Designing a minibinder against metallopeptidase toxin 4

The target is metallopeptidase toxin 4, from Paenibacillus.

Target sequence: MQNSLLRHWRVKRLKLRIWNRRLQESLREIAAEFGPSIACSVHVRWGPFFGGSMTVGRRLRRAKIMIQLPYDGYLTANERQVLSRYSLKKTMLPYFILYHEAAHLLEIMPYIGSADLHGLKRHVAAHRRLAAEAASSPSPAYRDLAFEEEADRYAYRMIVKNRRQAG

Starting binder sequence: MSLSRRRRRNRLYKGSPAQEYYEDIGEDFERTLLRDMRTGRISTVEEQKAFIRAVAARYGLEPAYAGLLRELD

Modelled complex:
Amino acid sequence: MQNSLLRHWRVKRLKLRIWNRRLQESLREIAAEFGPSIACSVHVRWGPFFGGSMTVGRRLRRAKIMIQLPYDGYLTANERQVLSRYSLKKTMLPYFILYHEAAHLLEIMPYIGSADLHGLKRHVAAHRRLAAEAASSPSPAYRDLAFEEEADRYAYRMIVKNRRQAG
Amino acid sequence: MSLSRRRRRNRLYKGSPAQEYYEDIGEDFERTLLRDMRTGRISTVEEQKAFIRAVAARYGLEPAYAGLLRELD
Repeated sequence: MQNSLLRHWRVKRLKLRIWNRRLQESLREIAAEFGPSIACSVHVRWGPFFGGSMTVGRRLRRAKIMIQLPYDGYLTANERQVLSRYSLKKTMLPYFILYHEAAHLLEIMPYIGSADLHGLKRHVAAHRRLAAEAASSPSPAYRDLAFEEEADRYAYRMIVKNRRQAG
Repeated sequence: MSLSRRRRRNRLYKGSPAQEYYEDIGEDFERTLLRDMRTGRISTVEEQKAFIRAVAARYGLEPAYAGLLRELD
């Protein structure tokens, strides 16, 4: 009872499952860095552009990294800049995004380790305020914010480390 | 406001405003397409393409969806 209408979307879903598996494996390799008190997972979705985000539950026990992949690999100027700056192949962008978001989780580990929810809330609110200001202004650009630059540098170091292993 | 958007407001979300916006678009696209295919509101390739074009036009994202439309040809 399959019709050809759904075949296209089954192929898309298979591709997402492959990426989800690859990214989960990479996340597992660094899971010890988050400590035993928080479990981090990764979920991959289709969307218009490459992108990522990270959420933490209020009990500070679970974190989720969401990675968005474009339907046909569409690259914005932002992705082209990352590829050029770090000499990366396009196929490395999902890993770069994973490690970028993992860096944000690592940045907040002091709040998690001390169970400081109010401190974490203030930290996140301050970063969201800076991000909103950058989005409404050409300077500083969002990627040039210090916490974004640090996350990009971490992601690059992890890519270089894993490039040796994949090699 | 989608359910996913309310959940992000109730969790500690760390992502750019642009990424948050694109996550909402992607979620609304996937949820609506799957629902309409399941209920038969979208039942042909032409109806799928029309839905995709409408989403792209609504958000000004035609370049991001162009390849998807070609794949359905």

Every structure and binding outcome here is a computed prediction, and none was measured.

Design 1. In the binder's last helix, Tyr65 rests against target Pro48 and Tyr71. What is the expected effect of Y65V on binding? Prediction: diminished binding. Valine only grazes Pro48 and loses Tyr71, probably because it lacks the ring's reach. The starting sequence remains the working design.

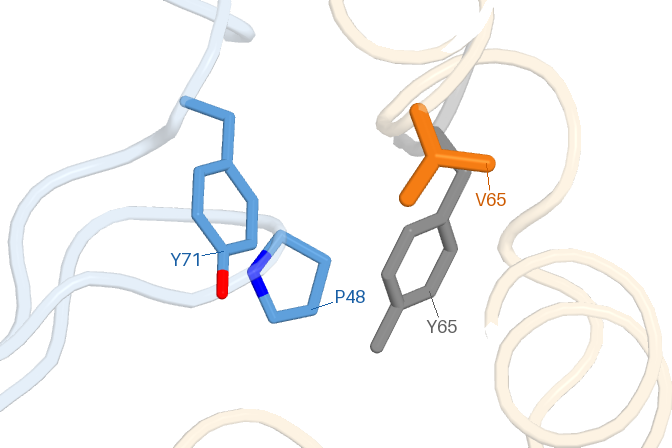
Y65V by target Pro48 and Tyr71, with the old side chain gray, the new one orange and target residues blue. The close-ups each come from a single predicted structure, whose polar contacts are dashed; the text goes by what most predictions agree on, which may be fewer bonds.

Design 2. Gln19, in the binder's second helix, lies against target Gly51 and Gly52. Should Q19H be considered a gain-of-binding variant? Prediction: no, it loses binding. Histidine finds no steady partner, suggesting that slim, flexible glutamine fits this stretch of backbone better.

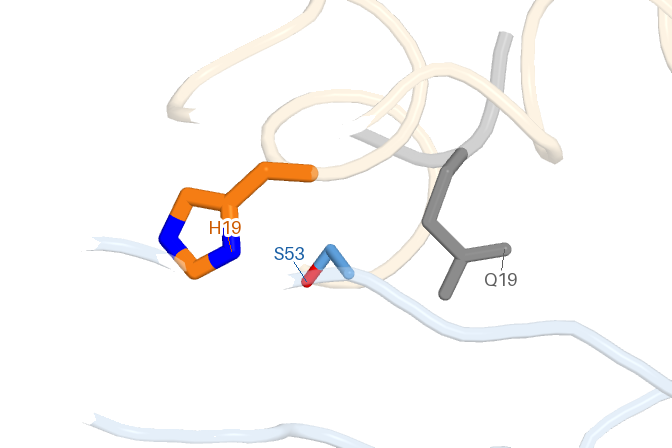
Q19H near target Ser53, with the old binder laid onto the new pose.

Design 3. Glu30, in the same helix, has no steady target contact. How does E30L rate as a modification? Prediction: harmful, most likely. Leucine reaches target Trp9, but binder Gln48 loses its packing there and binder Tyr22 leaves target Pro48. The new hydrophobic contact may come at the expense of existing ones.

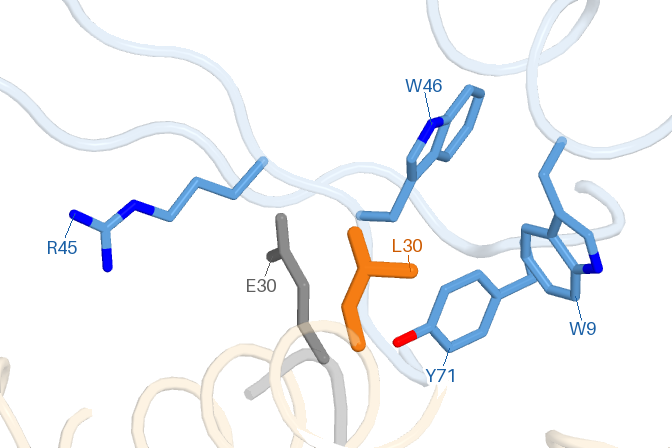
E30L with target Trp9, Arg45, Trp46 and Tyr71.

Design 4. Pro17, early in the binder's second helix, touches target Ala131, while Glu30 has no steady partner. Is binding enhanced by P17G with E30D? Prediction: no, greatly diminished. The complex cannot be modelled reliably. Glycine and aspartate could both loosen the helix, but their effects cannot be separated.

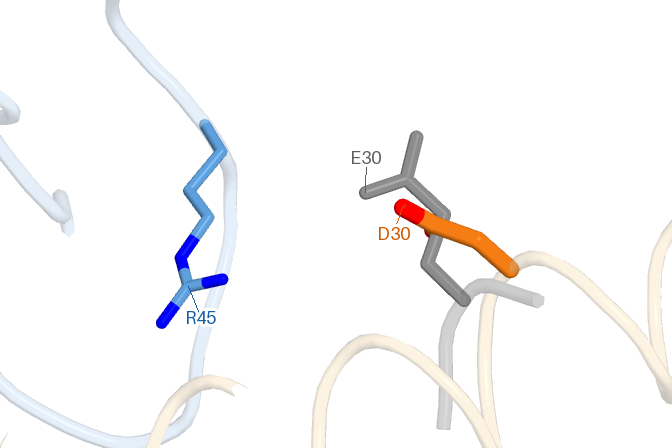
E30D near target Arg45.

Design 5. Gly26, midway along that helix, just brushes target Trp46. Can G26A be regarded as beneficial for engaging the target? Prediction: yes, it is beneficial. Alanine lightly contacts target Trp46, Gly47, Pro48, Gln68 and Tyr71, although binder Gln48 loses its hydrogen bond to target Trp9. The methyl group plausibly fills a small gap and steadies the helix. G26A enters the working design.

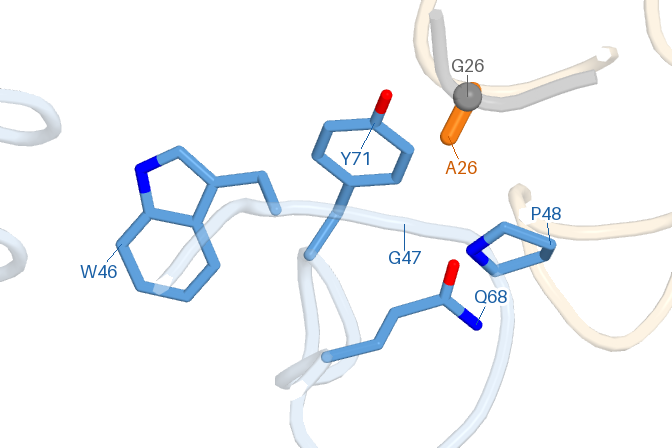
G26A among target Trp46, Gly47, Pro48, Gln68 and Tyr71.

Design 6. Ala64, in the binder's last helix, nestles against target Pro48 and Phe49. What should A64G do to binding? Prediction: diminish it greatly. Glycine makes only glancing contacts, and binder Leu61 also loses target Pro48. Removing the methyl likely leaves a hole in the nonpolar packing and makes the helix more flexible.

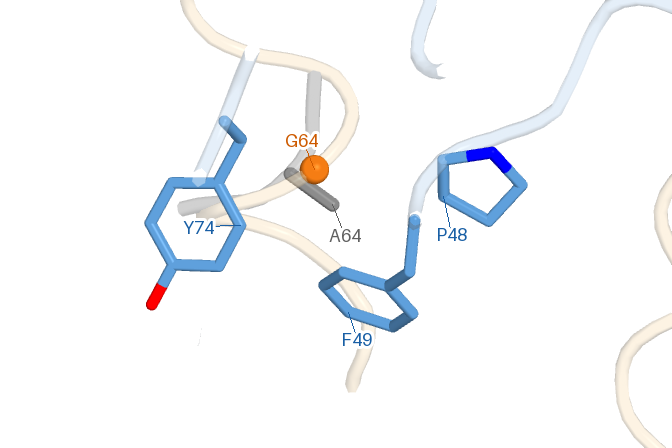
A64G beside target Pro48, Phe49 and Tyr74.

Design 7. Binder loop residue Ser43 grazes target Leu5, and Gln48, in the third helix, lies against target Leu5 and Trp9. Is S43F with Q48I a gain-of-binding variant? Prediction: no, it loses binding heavily. No dependable complex emerges, so there are no contacts to explain the loss or pin it on either swap.

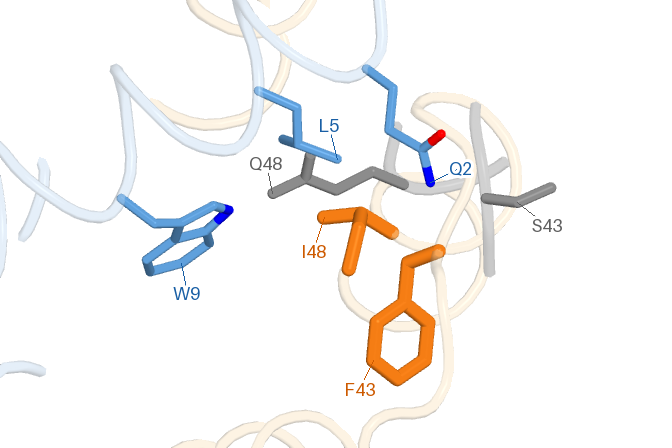
S43F and Q48I near target Gln2, Leu5 and Trp9.

Design 8. Lys14, on the binder's strand, pairs its backbone with target Met54, touches that residue and His104, and hydrogen-bonds to His127. Binder Gln19 lies against target Gly51 and Gly52. How does K14Q with Q19R rate? Prediction: harmful, most likely. Gln14 hydrogen-bonds to target His104 but loses the backbone pairing, while Arg19 comes close to target Arg143. Weaker strand pairing and charge repulsion could both contribute.

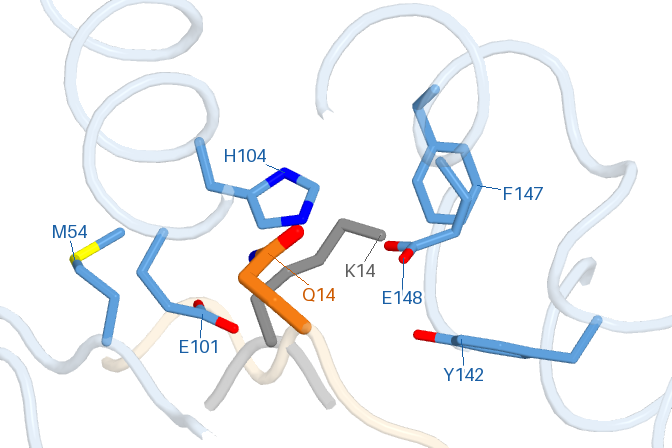
K14Q near target Met54, Glu101 and His104, with the old binder laid onto the new pose.

Design 9. In the binder's second helix, Glu23 hydrogen-bonds to target Ser53 and touches Met66, while Gln19 covers target Gly51 and Gly52. Does Q19H with E23M enhance binding? Prediction: no, it is greatly diminished. His19 bonds to the target's Gly52 backbone. Met23 shifts to target Arg45, Gly51, Gly52 and Gln68, giving up the Ser53 bond. Q19H alone costs less, so the methionine probably adds to the penalty.

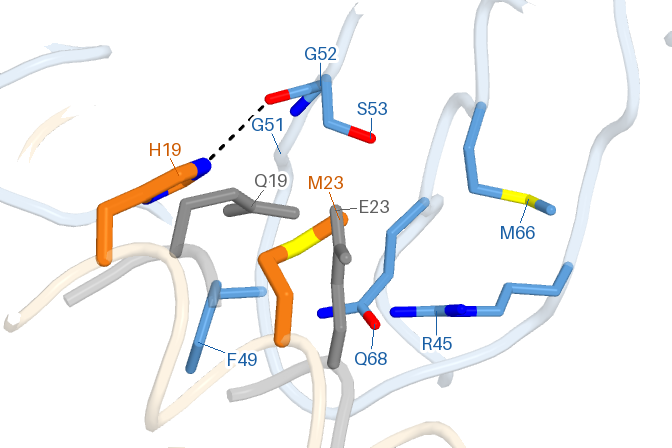
Q19H and E23M around target Gly51, Gly52, Ser53, Met66 and Gln68.

Design 10. Glu27, further along that helix, forms a salt bridge with target Arg45. Can E27D be regarded as beneficial? Prediction: yes, it is beneficial. Aspartate keeps the bridge. The contacts do not explain the gain, though a shorter side chain may give up less freedom on binding. E27D joins the working design.

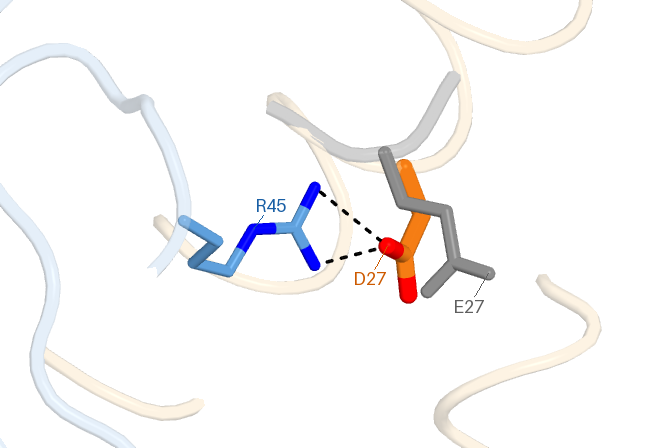
E27D with target Arg45.

Design 11. Binder Glu23 contacts target Ser53 and Met66, and the backbone of binder Ala26 now hydrogen-bonds to target Arg45. What is the expected effect of E23N with A26G? Prediction: greatly diminished binding. The binder has no reliable placement. Restoring glycine undoes an earlier gain, and short, neutral asparagine may also be a poor substitute for glutamate.

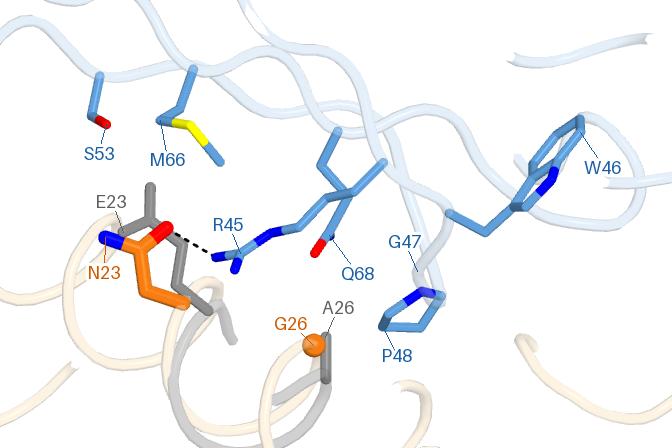
E23N and A26G near target Arg45, Trp46, Ser53 and Met66.

Design 12. Leu33, in the binder's second helix, rests on target Trp9, and Val45, in the third, skims target Leu5. Should L33F with V45A count as a gain-of-binding variant? Prediction: no, it loses binding heavily. Both new residues touch the same partners, but binder Gln19 loses target Gly52 and binder Tyr22 loses target Pro48. The altered sizes may shift the helices, though neither swap is tested alone.

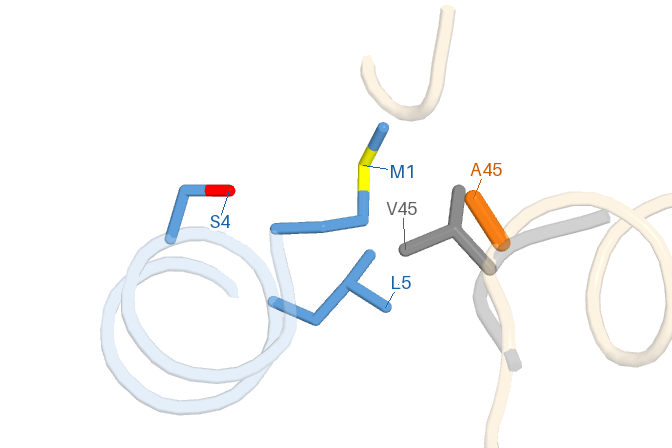
V45A beside target Met1, Ser4 and Leu5.

Design 13. The binder's strand residue Lys14 contacts target Met54, His104 and His127. How does the charge reversal K14E rate? Prediction: harmful, most likely. Glutamate keeps the backbone pairing and packing with Met54 but loses both histidines. It gains nothing in return, and its negative charge may be unwelcome near target Glu148.

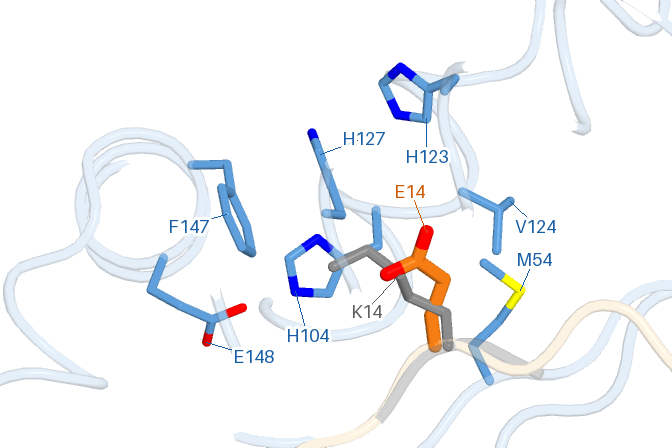
K14E near target Met54, His104, His127 and Glu148.

Design 14. On the same strand, Leu12 pairs its backbone with target Val56 and touches Leu120 and Lys121, while Lys14 contacts target Met54 and the two histidines. Is binding enhanced by L12I with K14I? Prediction: yes, enhanced. Both backbone pairings persist. Ile12 meets target Leu117 and Leu120, and Ile14 meets target Met54 and Val124. Beta-branched residues favor strands and plausibly suit this nonpolar surface, though the credit belongs to the pair. Both enter the working design.

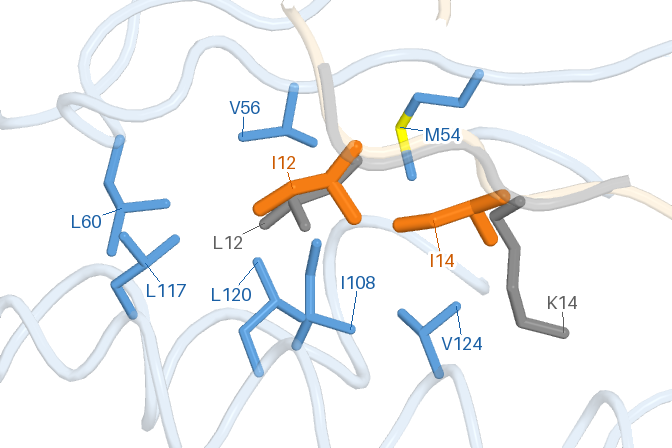
L12I and K14I against target Met54, Val56, Leu117, Leu120 and Val124.

Design 15. Binder Ile12 touches target Leu117 and Leu120, and Gly15, in the loop after the strand, brushes target Ser53, Arg128 and Tyr142. Can I12M with G15P be regarded as beneficial? Prediction: no, it is strongly detrimental. Met12 loses Leu117, while Pro15 meets target His104 and Phe147. Proline may force an awkward turn despite these new contacts, but methionine could share the blame.

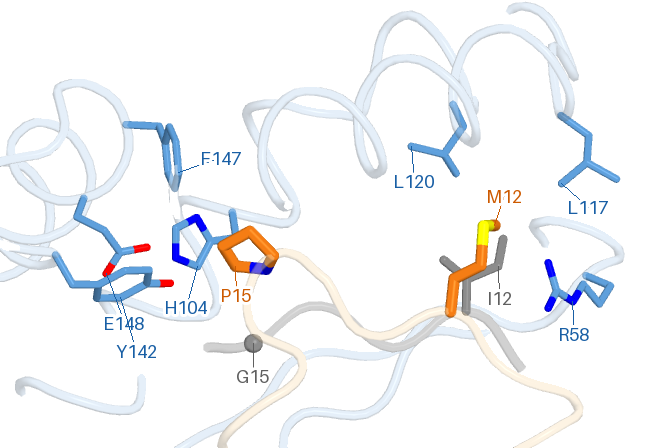
I12M and G15P near target His104, Leu117, Leu120 and Phe147.

Design 16. In the binder's second helix, Glu20 forms a salt bridge with target Arg128, and Glu30 now forms one with target Arg45. What should E20Y with E30K do to binding? Prediction: diminish it greatly. Tyr20 offers Arg128 only a hydrogen bond, and Lys30 has no steady partner. Losing two charge pairs is the likely cause, with each swap's share unknown.

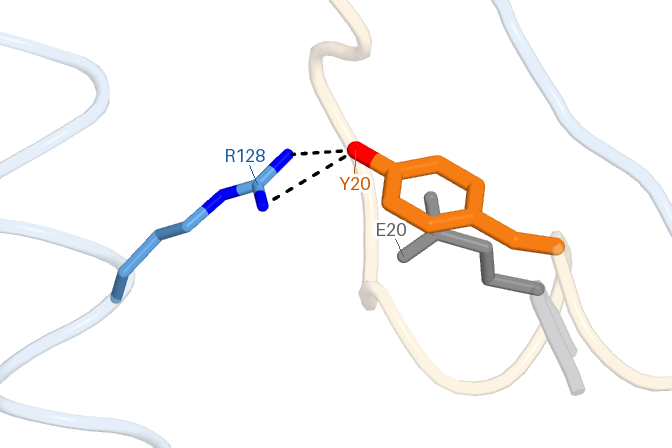
E20Y with target Arg128.

Design 17. In the binder's last helix, Pro63 touches target Tyr74 and Leu72 touches target His8. Is P63E with L72F a gain-of-binding variant? Prediction: yes, it gains binding. Glu63 adds a hydrogen bond to Tyr74, and Phe72 spans target Leu5, His8 and Trp9. The polar bond and the broader packing may both help. The working design takes both swaps.

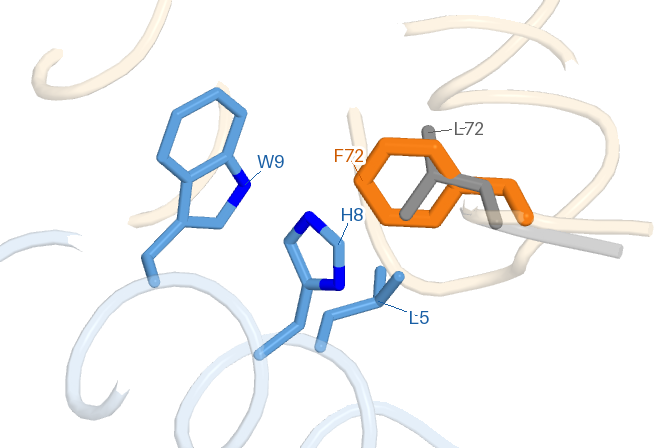
L72F against target Leu5, His8 and Trp9.

Design 18. Binder Phe72 now covers target Leu5, His8 and Trp9. How does F72M rate? Prediction: harmful, most likely. Methionine retains only His8, and binder Glu71 loses its hydrogen bond to that residue. Like the earlier leucine, methionine seems unable to cover the patch as a flat ring does.

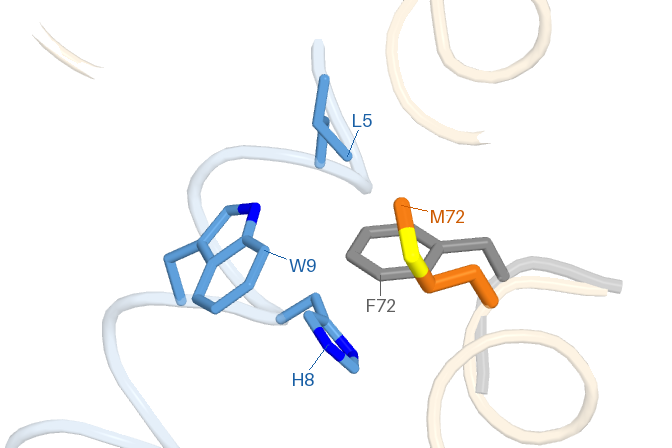
F72M by target Leu5, His8 and Trp9.

Design 19. Ile14, on the binder's strand, pairs its backbone with target Met54 and touches Met54 and Val124. Does I14T enhance binding? Prediction: no, it is essentially unaltered. Threonine keeps these contacts and adds a hydrogen bond to the Met54 backbone, suggesting that branched shape matters more here than being fully nonpolar. The working design keeps isoleucine.

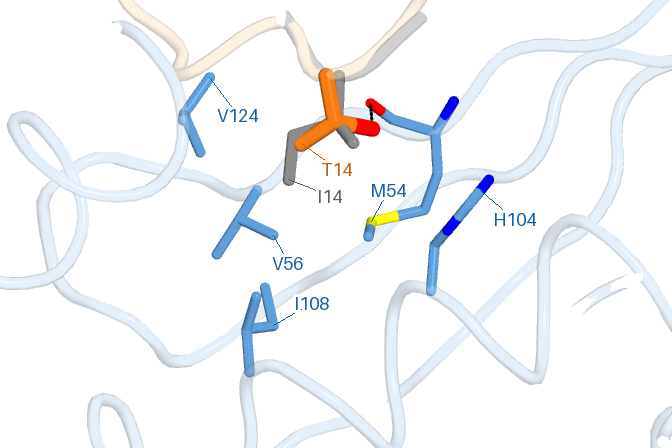
I14T with target Met54, Val56, His104, Ile108 and Val124.

The best overall is design 17, which carries L12I, K14I, G26A, E27D, P63E and L72F. It is predicted to bind far better than the start, with a confidently modelled interface.

Final binder sequence: MSLSRRRRRNRIYIGSPAQEYYEDIADDFERTLLRDMRTGRISTVEEQKAFIRAVAARYGLEEAYAGLLREFD

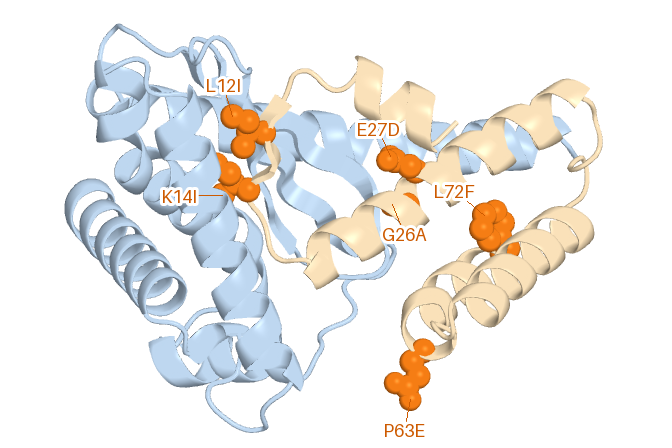
The final complex, with the target pale blue, the binder pale orange and side chains that differ from the start as orange spheres.

The predictions favor a binder strand paired with target Met54 and Val56, with isoleucine at binder position 12 and isoleucine or threonine at 14. In the second helix, they favor glutamine at 19, alanine at 26, and acidic residues at 20, 23, 27 and 30, which meet target Arg128, Ser53 and Arg45. In the last helix, they favor Ala64 and Tyr65 around target Pro48, with Glu63 beside target Tyr74. Binder Phe72 is preferred on the target's Leu5, His8 and Trp9 patch, where binder Phe29, Leu33, Met37, Gln48 and Leu68 also surround the tryptophan.

The predictions disfavor glycine at binder positions 26 and 64, valine at 65, methionine at 72, glutamate at 14, histidine at 19 and leucine at 30. Proline at 15, glycine at 17 and lysine at 30 also warrant caution, although each appears only alongside another swap.